# Fitting a minibinder to DNA-deoxyinosine glycosylase

The surface this binder covered on DNA-deoxyinosine glycosylase, from Pseudomonadota, ran from strands near the N terminus, across a nonpolar helical patch, to loops flanked by lysines and arginines. The binder laid two helices over it. All structures and binding outcomes here came from computation, and none was measured.

Target sequence: MVVFVSGCGYFVTRRTEMIKSFAPVIDENTRILILGTMPGVASLLANEYYGHKQNAFWKIMSLCFNNGREWVDYAEKIRCLRAHGVGLWDNLKSCCRKGSLDSDIKSPEPNDIAGLLQKYPGVKKILFNGRKSYEFFKKYHAPLLEICETEIMPSTSPANATISREEKYRQWSRALGCCR

Starting binder, 65 residues: MSRRELEDLDDRTEDYFGALMMDVLLEYLAAPDRGSPEAEADLYRRVDELQDAEEPAAEARRRAQ

Co-folded model of the target and the binder:
């Protein structure tokens, strides 16, 4: 059985449950690339980066770049990031996932991050959204650690209860250059 | 407990809810009425309930340490 989620990078075949990550948000103005591992089910169903309703990401971006105001729609979120030189991508292009018995990512296919950075040489810094993102990057793209400034950020996932939302904002805002 | 150990617990909580949401998606895809408005509403309702549960579960798991 093959099911396509239009343009969002998810589909299922009769033999595997293949998921595909989103296209990068990037252009000539991009200076900072925020890198996750792979979109979750909520993001895939929403067809939006960080689409889980409890994910702190867009609240943090609003506090940094939108004066704490609610976003009108997803297109406004993306325009705002582009205007501030911020890009988005994930480490993995695709992977297979088993259902209830094994939550591990299977058969990962990494994105060509080196190729992206060659095409967009204005990108000077990579922010990893969570340590897991860094660990995947180190595994597949270790040489790039020598040529880009990198920083591990506290995960915006709702599962991250290690630090408060306020402390997440302080760390993210400092890394993005929107200090208060 | 160390910051790294707390991050590992966060990762496990994320993985658990990710697997539950994937199961919900796979059940929808296997259903003979997939694509119907009723089946889609059920899919989004079940995913929404899991989204609501994830943050409180992380807090409860951490406090149990």
């Amino acid at each position: 059985m093959v099911v396509f989620v239009s343009g969002c990078g998810y589909f299922v075949t009769r033999r595997t449950e293949m998921i595909k990550s989103f296209a990068p948000v990037i252009d000539e103005n991009t200076r900072i690339l925020i890198l996750g591992t792979m979109p979750g089910v909520a993001s895939l169903l929403a067809n939006e980066y960080y689409g889980h309703k409890q994910n702190a990401f867009w609240k943090i971006m609003s506090l940094c770049f939108n004066n704490g105001r609610e976003w009108v729609d997803y297109a406004e979120k993306i325009r705002c990031l582009r205007a501030h030189g911020v890009g988005l991508w994930d480490n993995l292009k695709s992977c297979c996932r088993k259902g209830s018995l094994d939550s591990d990512i299977k058969s990962p296919e990494p994105n060509d991050i080196a190729g992206l950075l060659q095409k967009y040489p204005g990108v000077k810094k990579i922010l990893f959204n969570g340590r897991k993102s860094y660990e995947f990057f180190k595994k597949y793209h270790a040489p790039l650690l020598e040529i880009c400034e990198t920083e591990i950020m506290p995960s915006t996932s709702p599962a991250n209860a290690t630090i408060s939302r306020e402390e997440k904002y302080r760390q993210w805002s400092r890394a993005l250059g929107c200090c208060r | 407990m160390s910051r790294r150990e707390l991050e590992d617990l966060d990762d496990r909580t994320e993985d658990y809810f990710g697997a539950l949401m994937m199961d919900v998606l796979l059940e929808y895809l296997a259903a003979p009425d997939r694509g119907s408005p009723e089946a889609e509403a059920d899919l989004y309702r079940r995913v929404d309930e899991l989204q609501d549960a994830e943050e409180p579960a992380a807090e409860a798991r951490r406090r149990a340490q």

A script chose the edits, applying each trial to the current lead, the best binder so far.

## The nonpolar patch and the target's Lys53 loop

The first trial, p.Leu25His, replaced a first-helix leucine that rested against the target's Tyr10. The predicted outcome was a large loss of affinity. The variant had no reliable pose, perhaps because a polar ring suited these greasy surroundings poorly.

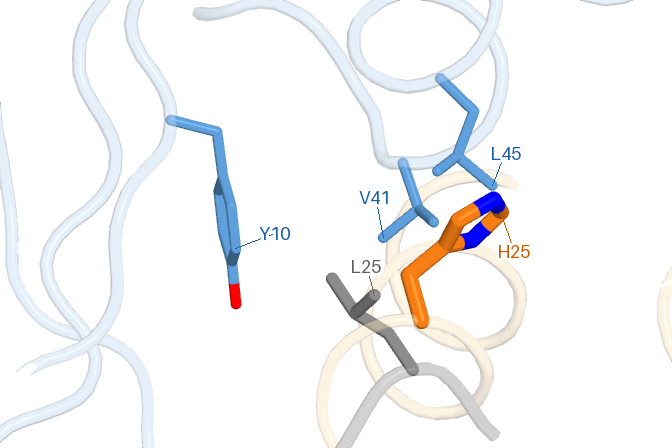
The p.Leu25His variant, laid onto the earlier pose near the target's Tyr10, Val41 and Leu45, with the old side chain gray, the new one orange and target residues blue. The close-ups each come from a single predicted structure, whose polar contacts are dashed; the text counts only contacts that most of the models share.

On the second helix, p.Gln51Asn shortened a side chain lying against the target's His52 and Lys53. Relative to the current lead, it sharply reduced predicted binding. No convincing placement emerged, suggesting that the amide needed glutamine's reach.

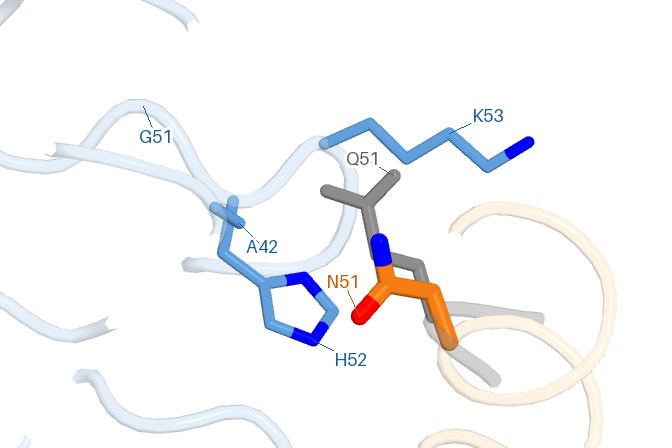
The p.Gln51Asn variant, laid onto the earlier pose beside the target's His52 and Lys53.

Next, p.Gln51Glu changed that same contact, while p.Asp15Ala removed a salt bridge to the target's Lys132. Introducing both greatly lowered modelled affinity. The pose was uncertain, and either the lost bridge or the loss of glutamine's hydrogen-bond donor could have been responsible.

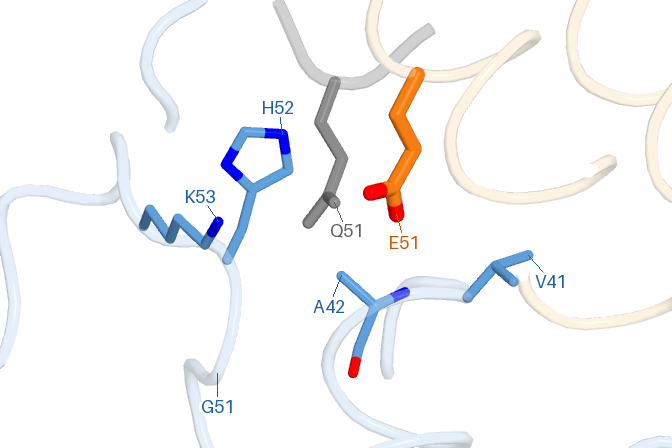
The p.Gln51Glu edit near the target's Ala42, His52 and Lys53.

The edit p.Leu25Ile revisited the leucine on the target's Tyr10. Incorporating it was predicted to leave affinity about the same, and the starting binder remained the current lead. Isoleucine only grazed the target's Val12 and Val41. Taken with the histidine result, this suggested that nonpolar character mattered more than touching Tyr10.

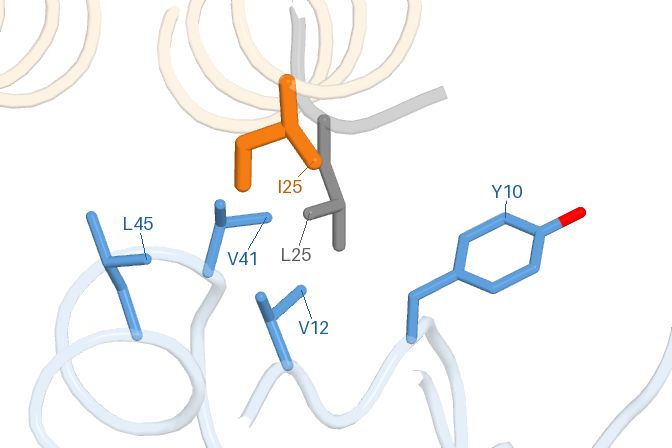
The p.Leu25Ile edit among the target's Tyr10, Val12, Val41 and Leu45.

## Around the target's Ala159

One trial combined p.Glu14Met, at a residue touching the target's Ala159, with p.Glu55Tyr, at one that met its Pro158 and formed a salt bridge with its Arg165. The prediction was a steep drop in affinity. No dependable pose remained. Losing acids beside a basic surface may have hurt, as may tyrosine's bulk, but the edits were not separated.

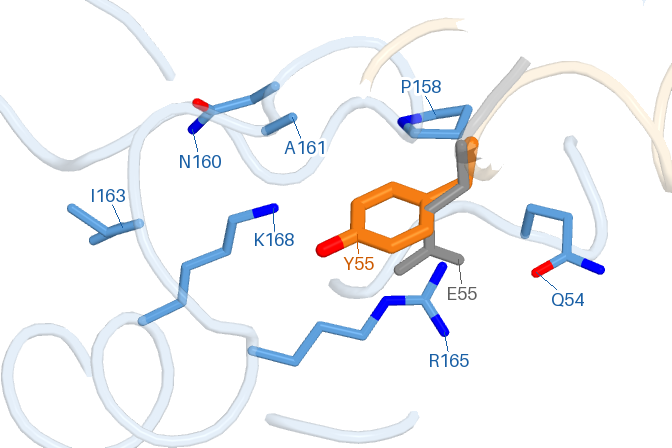
The p.Glu55Tyr edit near the target's Pro158 and Arg165.

The edit p.Thr13Val changed another residue resting on the target's Ala159. It improved predicted binding and was carried into the current lead. Valine kept the contact, while the binder's Tyr44 gained a hydrogen bond to the backbone of the target's Leu45. Replacing a hydroxyl with a methyl plausibly suited the nonpolar alanine, though it did not explain that distant change.

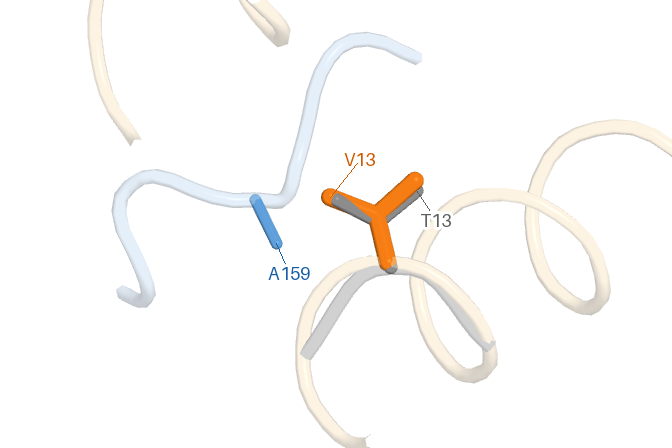
The p.Thr13Val edit beside the target's Ala159.

## The target's Lys53 and N-terminal strand

With p.Asp48Ser, the binder gave up a salt bridge to the target's Lys53. Introducing it preserved predicted affinity, and the current lead stayed. Serine hydrogen-bonded to the same lysine, so a neutral polar partner apparently sufficed.

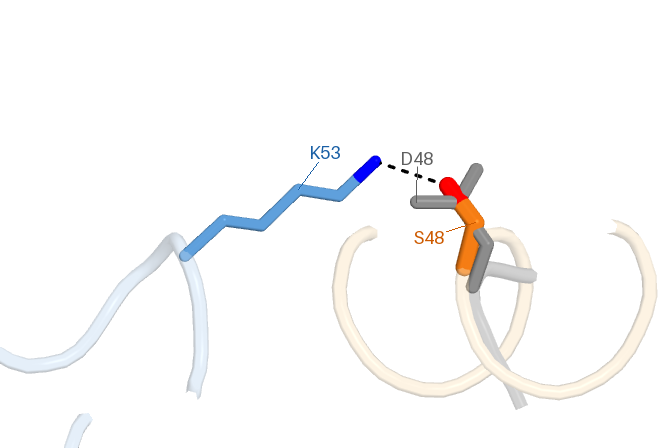
The p.Asp48Ser edit beside the target's Lys53.

The following trial repeated p.Asp48Ser at that salt bridge and added p.Arg34Ala, in the binder's loop, where arginine leaned on the target's Val3. Incorporating the pair hardly altered computed affinity, and neither was kept. Serine again bonded to Lys53, while alanine merely brushed Val3, suggesting that this loop contact contributed little.

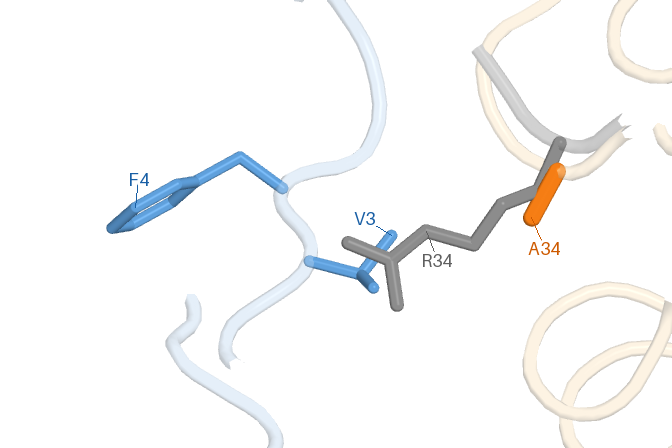
The p.Arg34Ala edit near the target's Val3 and Phe4.

Then p.Asp48Glu lengthened the partner of the target's Lys53, alongside p.Gln51Tyr. That glutamine now nestled against the target's Ala42, His52 and Lys53 and hydrogen-bonded to the Lys53 backbone. The predicted result was much weaker binding. No trustworthy pose was found. A bulky ring replacing the amide was a plausible cause, although Glu48 could not be cleared.

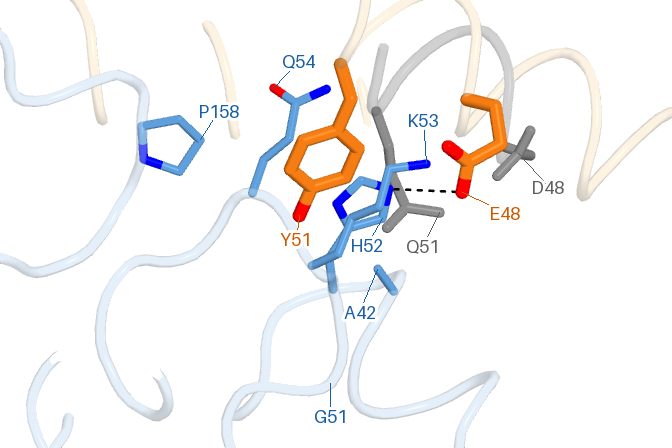
The p.Gln51Tyr and p.Asp48Glu edits near the target's Ala42, His52 and Lys53.

## The target's Val41, Leu45 and Arg165

The edit p.Met21Phe replaced a methionine lying on the target's Val41. It reduced predicted binding relative to the current lead. Phenylalanine touched Val41 and also reached the target's His52, but the binder's Met22 lost Val41, and its Val13 and Ala58 lost Ala159. The rigid ring may have nudged the helices out of position.

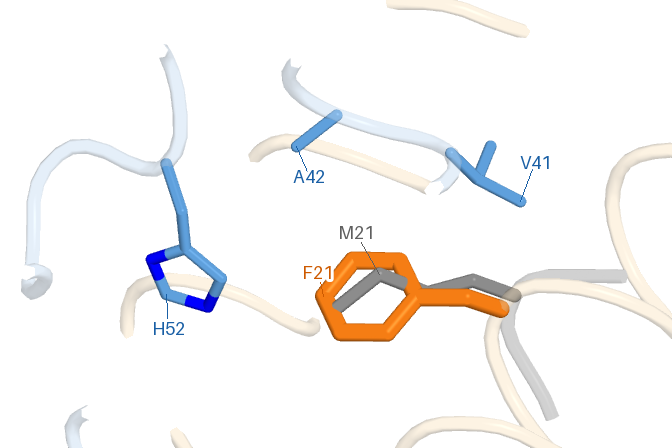
The p.Met21Phe edit near the target's Val41, Ala42 and His52.

Near the binder's C terminus, p.Arg62Gln changed a residue that touched the target's Ala161 and bonded to its Asn160 backbone, close to the like charges of its Arg165 and Lys168. Introducing glutamine kept modelled affinity level, and the edit was not retained. It bonded instead to the backbone of the target's Ala161 and Ile163. Any relief from repulsion may have been offset by the rearranged contacts.

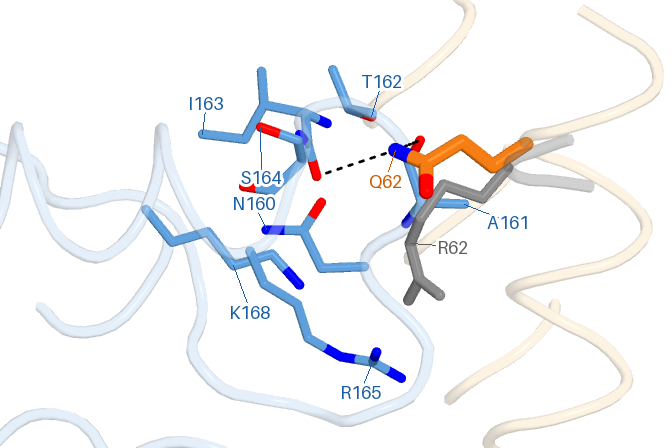
The p.Arg62Gln edit near the target's Asn160, Ala161, Ile163 and Arg165.

The edit p.Tyr44Phe removed the hydroxyl from a tyrosine that lay against the target's Leu45 and hydrogen-bonded to its backbone. Incorporating it cut predicted affinity severely. Phenylalanine held no lasting contact with the target, suggesting that the hydroxyl had anchored the ring.

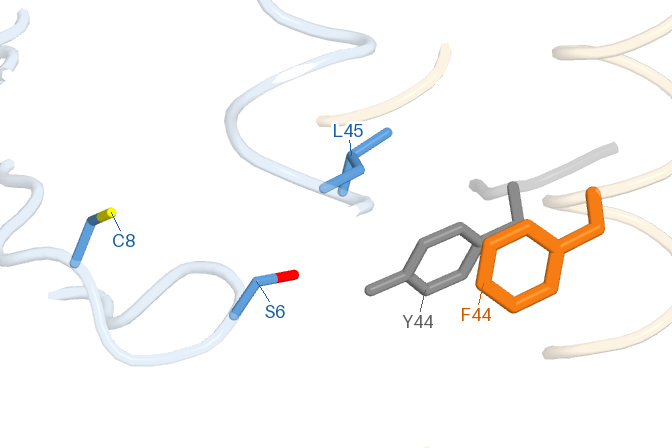
The p.Tyr44Phe edit near the target's Ser6, Cys8 and Leu45.

Next came p.Glu55Ala, trimming a glutamate that touched the target's Gln54 and paired with its Arg165. The predicted outcome was little change in affinity, and the current lead stood. Alanine still touched Gln54. The salt bridge seemed dispensable, so its loss alone was unlikely to explain the earlier result with Met14 and Tyr55.

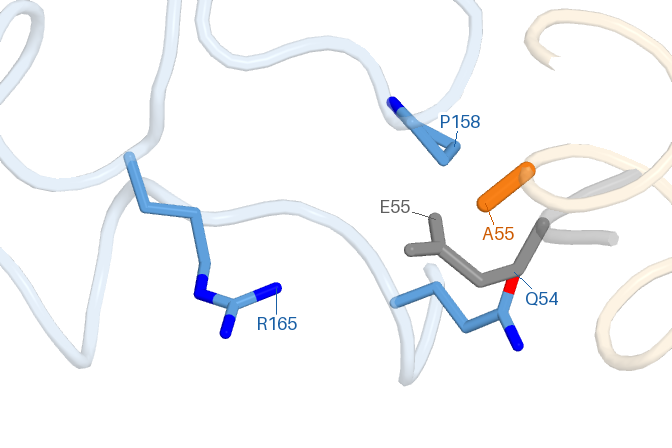
The p.Glu55Ala edit near the target's Gln54, Pro158 and Arg165.

## Along the binder's two helices

The edit p.Leu26Ile reshaped a side chain resting on the target's Glu17. It did essentially nothing to predicted binding and was left behind. Isoleucine made the same contact, which apparently tolerated either branching pattern.

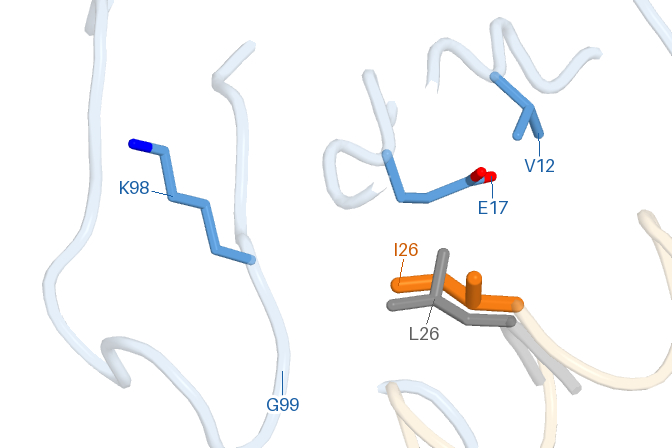
The p.Leu26Ile edit near the target's Val12 and Glu17.

With p.Gly18Glu, a side chain was added to the first helix where glycine had made no consistent contact. Introducing it raised predicted affinity, and the variant became the current lead. Glutamate settled against the target's Gly40, hydrogen-bonded to its Val41 backbone and formed a salt bridge with its Arg97. It probably filled an unused polar site, and replacing glycine may also have steadied the helix.

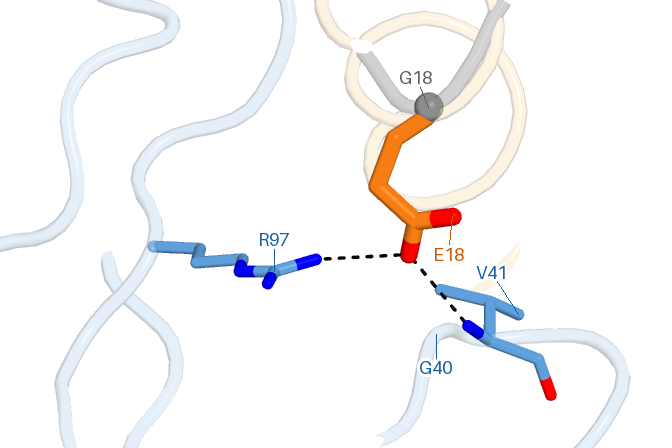
The p.Gly18Glu edit near the target's Gly40, Val41 and Arg97.

Another trial joined p.Asp48Ser, at the salt bridge to the target's Lys53, with p.Glu59Leu, at a residue that by then had no stable target contact. Incorporating them boosted computed affinity, and both entered the current lead. Serine bonded to Lys53, leucine just skimmed the target's Ala161, and the binder's Glu14 gained a hydrogen bond to the target's Ser157. Serine's earlier neutral showing hinted at a role for leucine, but leucine was never tried alone, and its faint contact explained little.

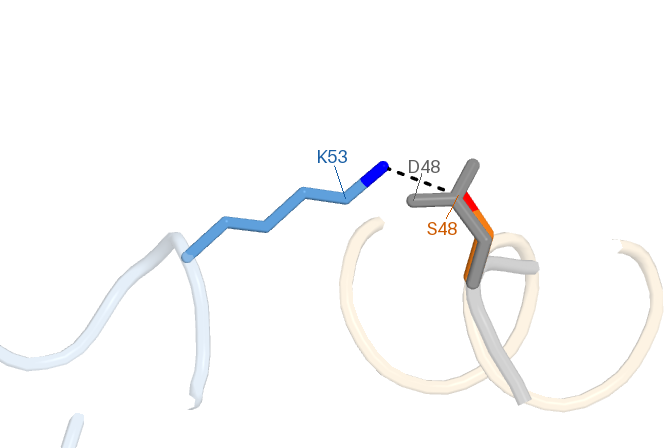
The p.Asp48Ser edit beside the target's Lys53.

The edit p.Val13Met lengthened the residue resting on the target's Ala159. The prediction was roughly unchanged affinity, so valine stayed. Methionine made no persistent target contact, while the binder's Arg61 gained a hydrogen bond to the Ala159 backbone. Either that compensated, or shedding threonine's hydroxyl had mattered more than the packing itself.

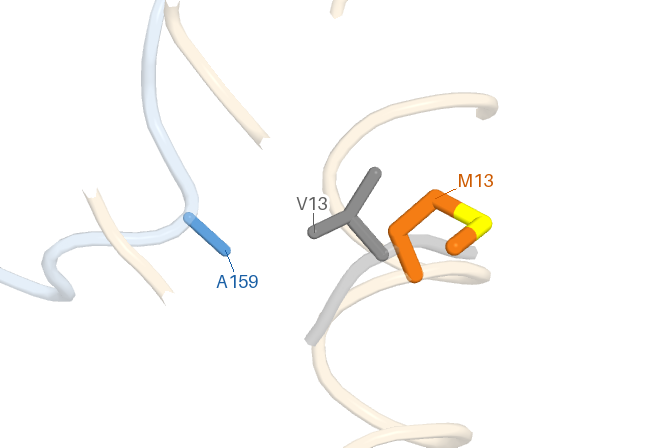
The p.Val13Met edit near the target's Ala159.

## What the target wanted

The best design carried p.Thr13Val, p.Gly18Glu, p.Asp48Ser and p.Glu59Leu. It was predicted to bind far better than the starting binder, with a confidently modelled interface.

Final binder: MSRRELEDLDDRVEDYFEALMMDVLLEYLAAPDRGSPEAEADLYRRVSELQDAEEPAALARRRAQ

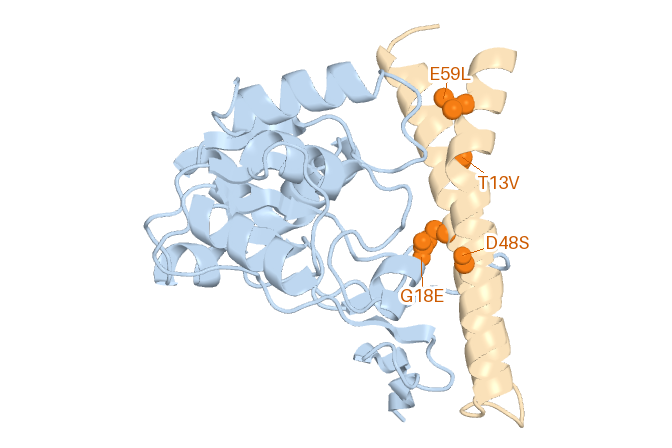
The final complex, with the target pale blue, the binder pale orange and side chains differing from the start as orange spheres.

The predictions favored polar groups on the binder that could reach the target's backbone: Tyr44 at Leu45, Gln51 at Lys53 and Glu18 at Val41. Glu18 kept that bond in the final model, though its salt bridge to Arg97 did not persist. Binder acids also faced the target's Arg131 and Lys132, but were never edited alone.

Among the binder's nonpolar positions, the predictions favored flexible methionine at 21, leucine or isoleucine at 25 and 26, and valine or methionine at 13. Positions 34, 48, 55 and 62 tolerated losing their charge. Serine at 48 and leucine at 59 were favored as a pair.

The changes to avoid, by these predictions, were histidine at 25, phenylalanine at 21 and removal of the Tyr44 hydroxyl. Gln51 was best left alone, since every variant replacing it lost a reliable pose, although only asparagine was tried by itself.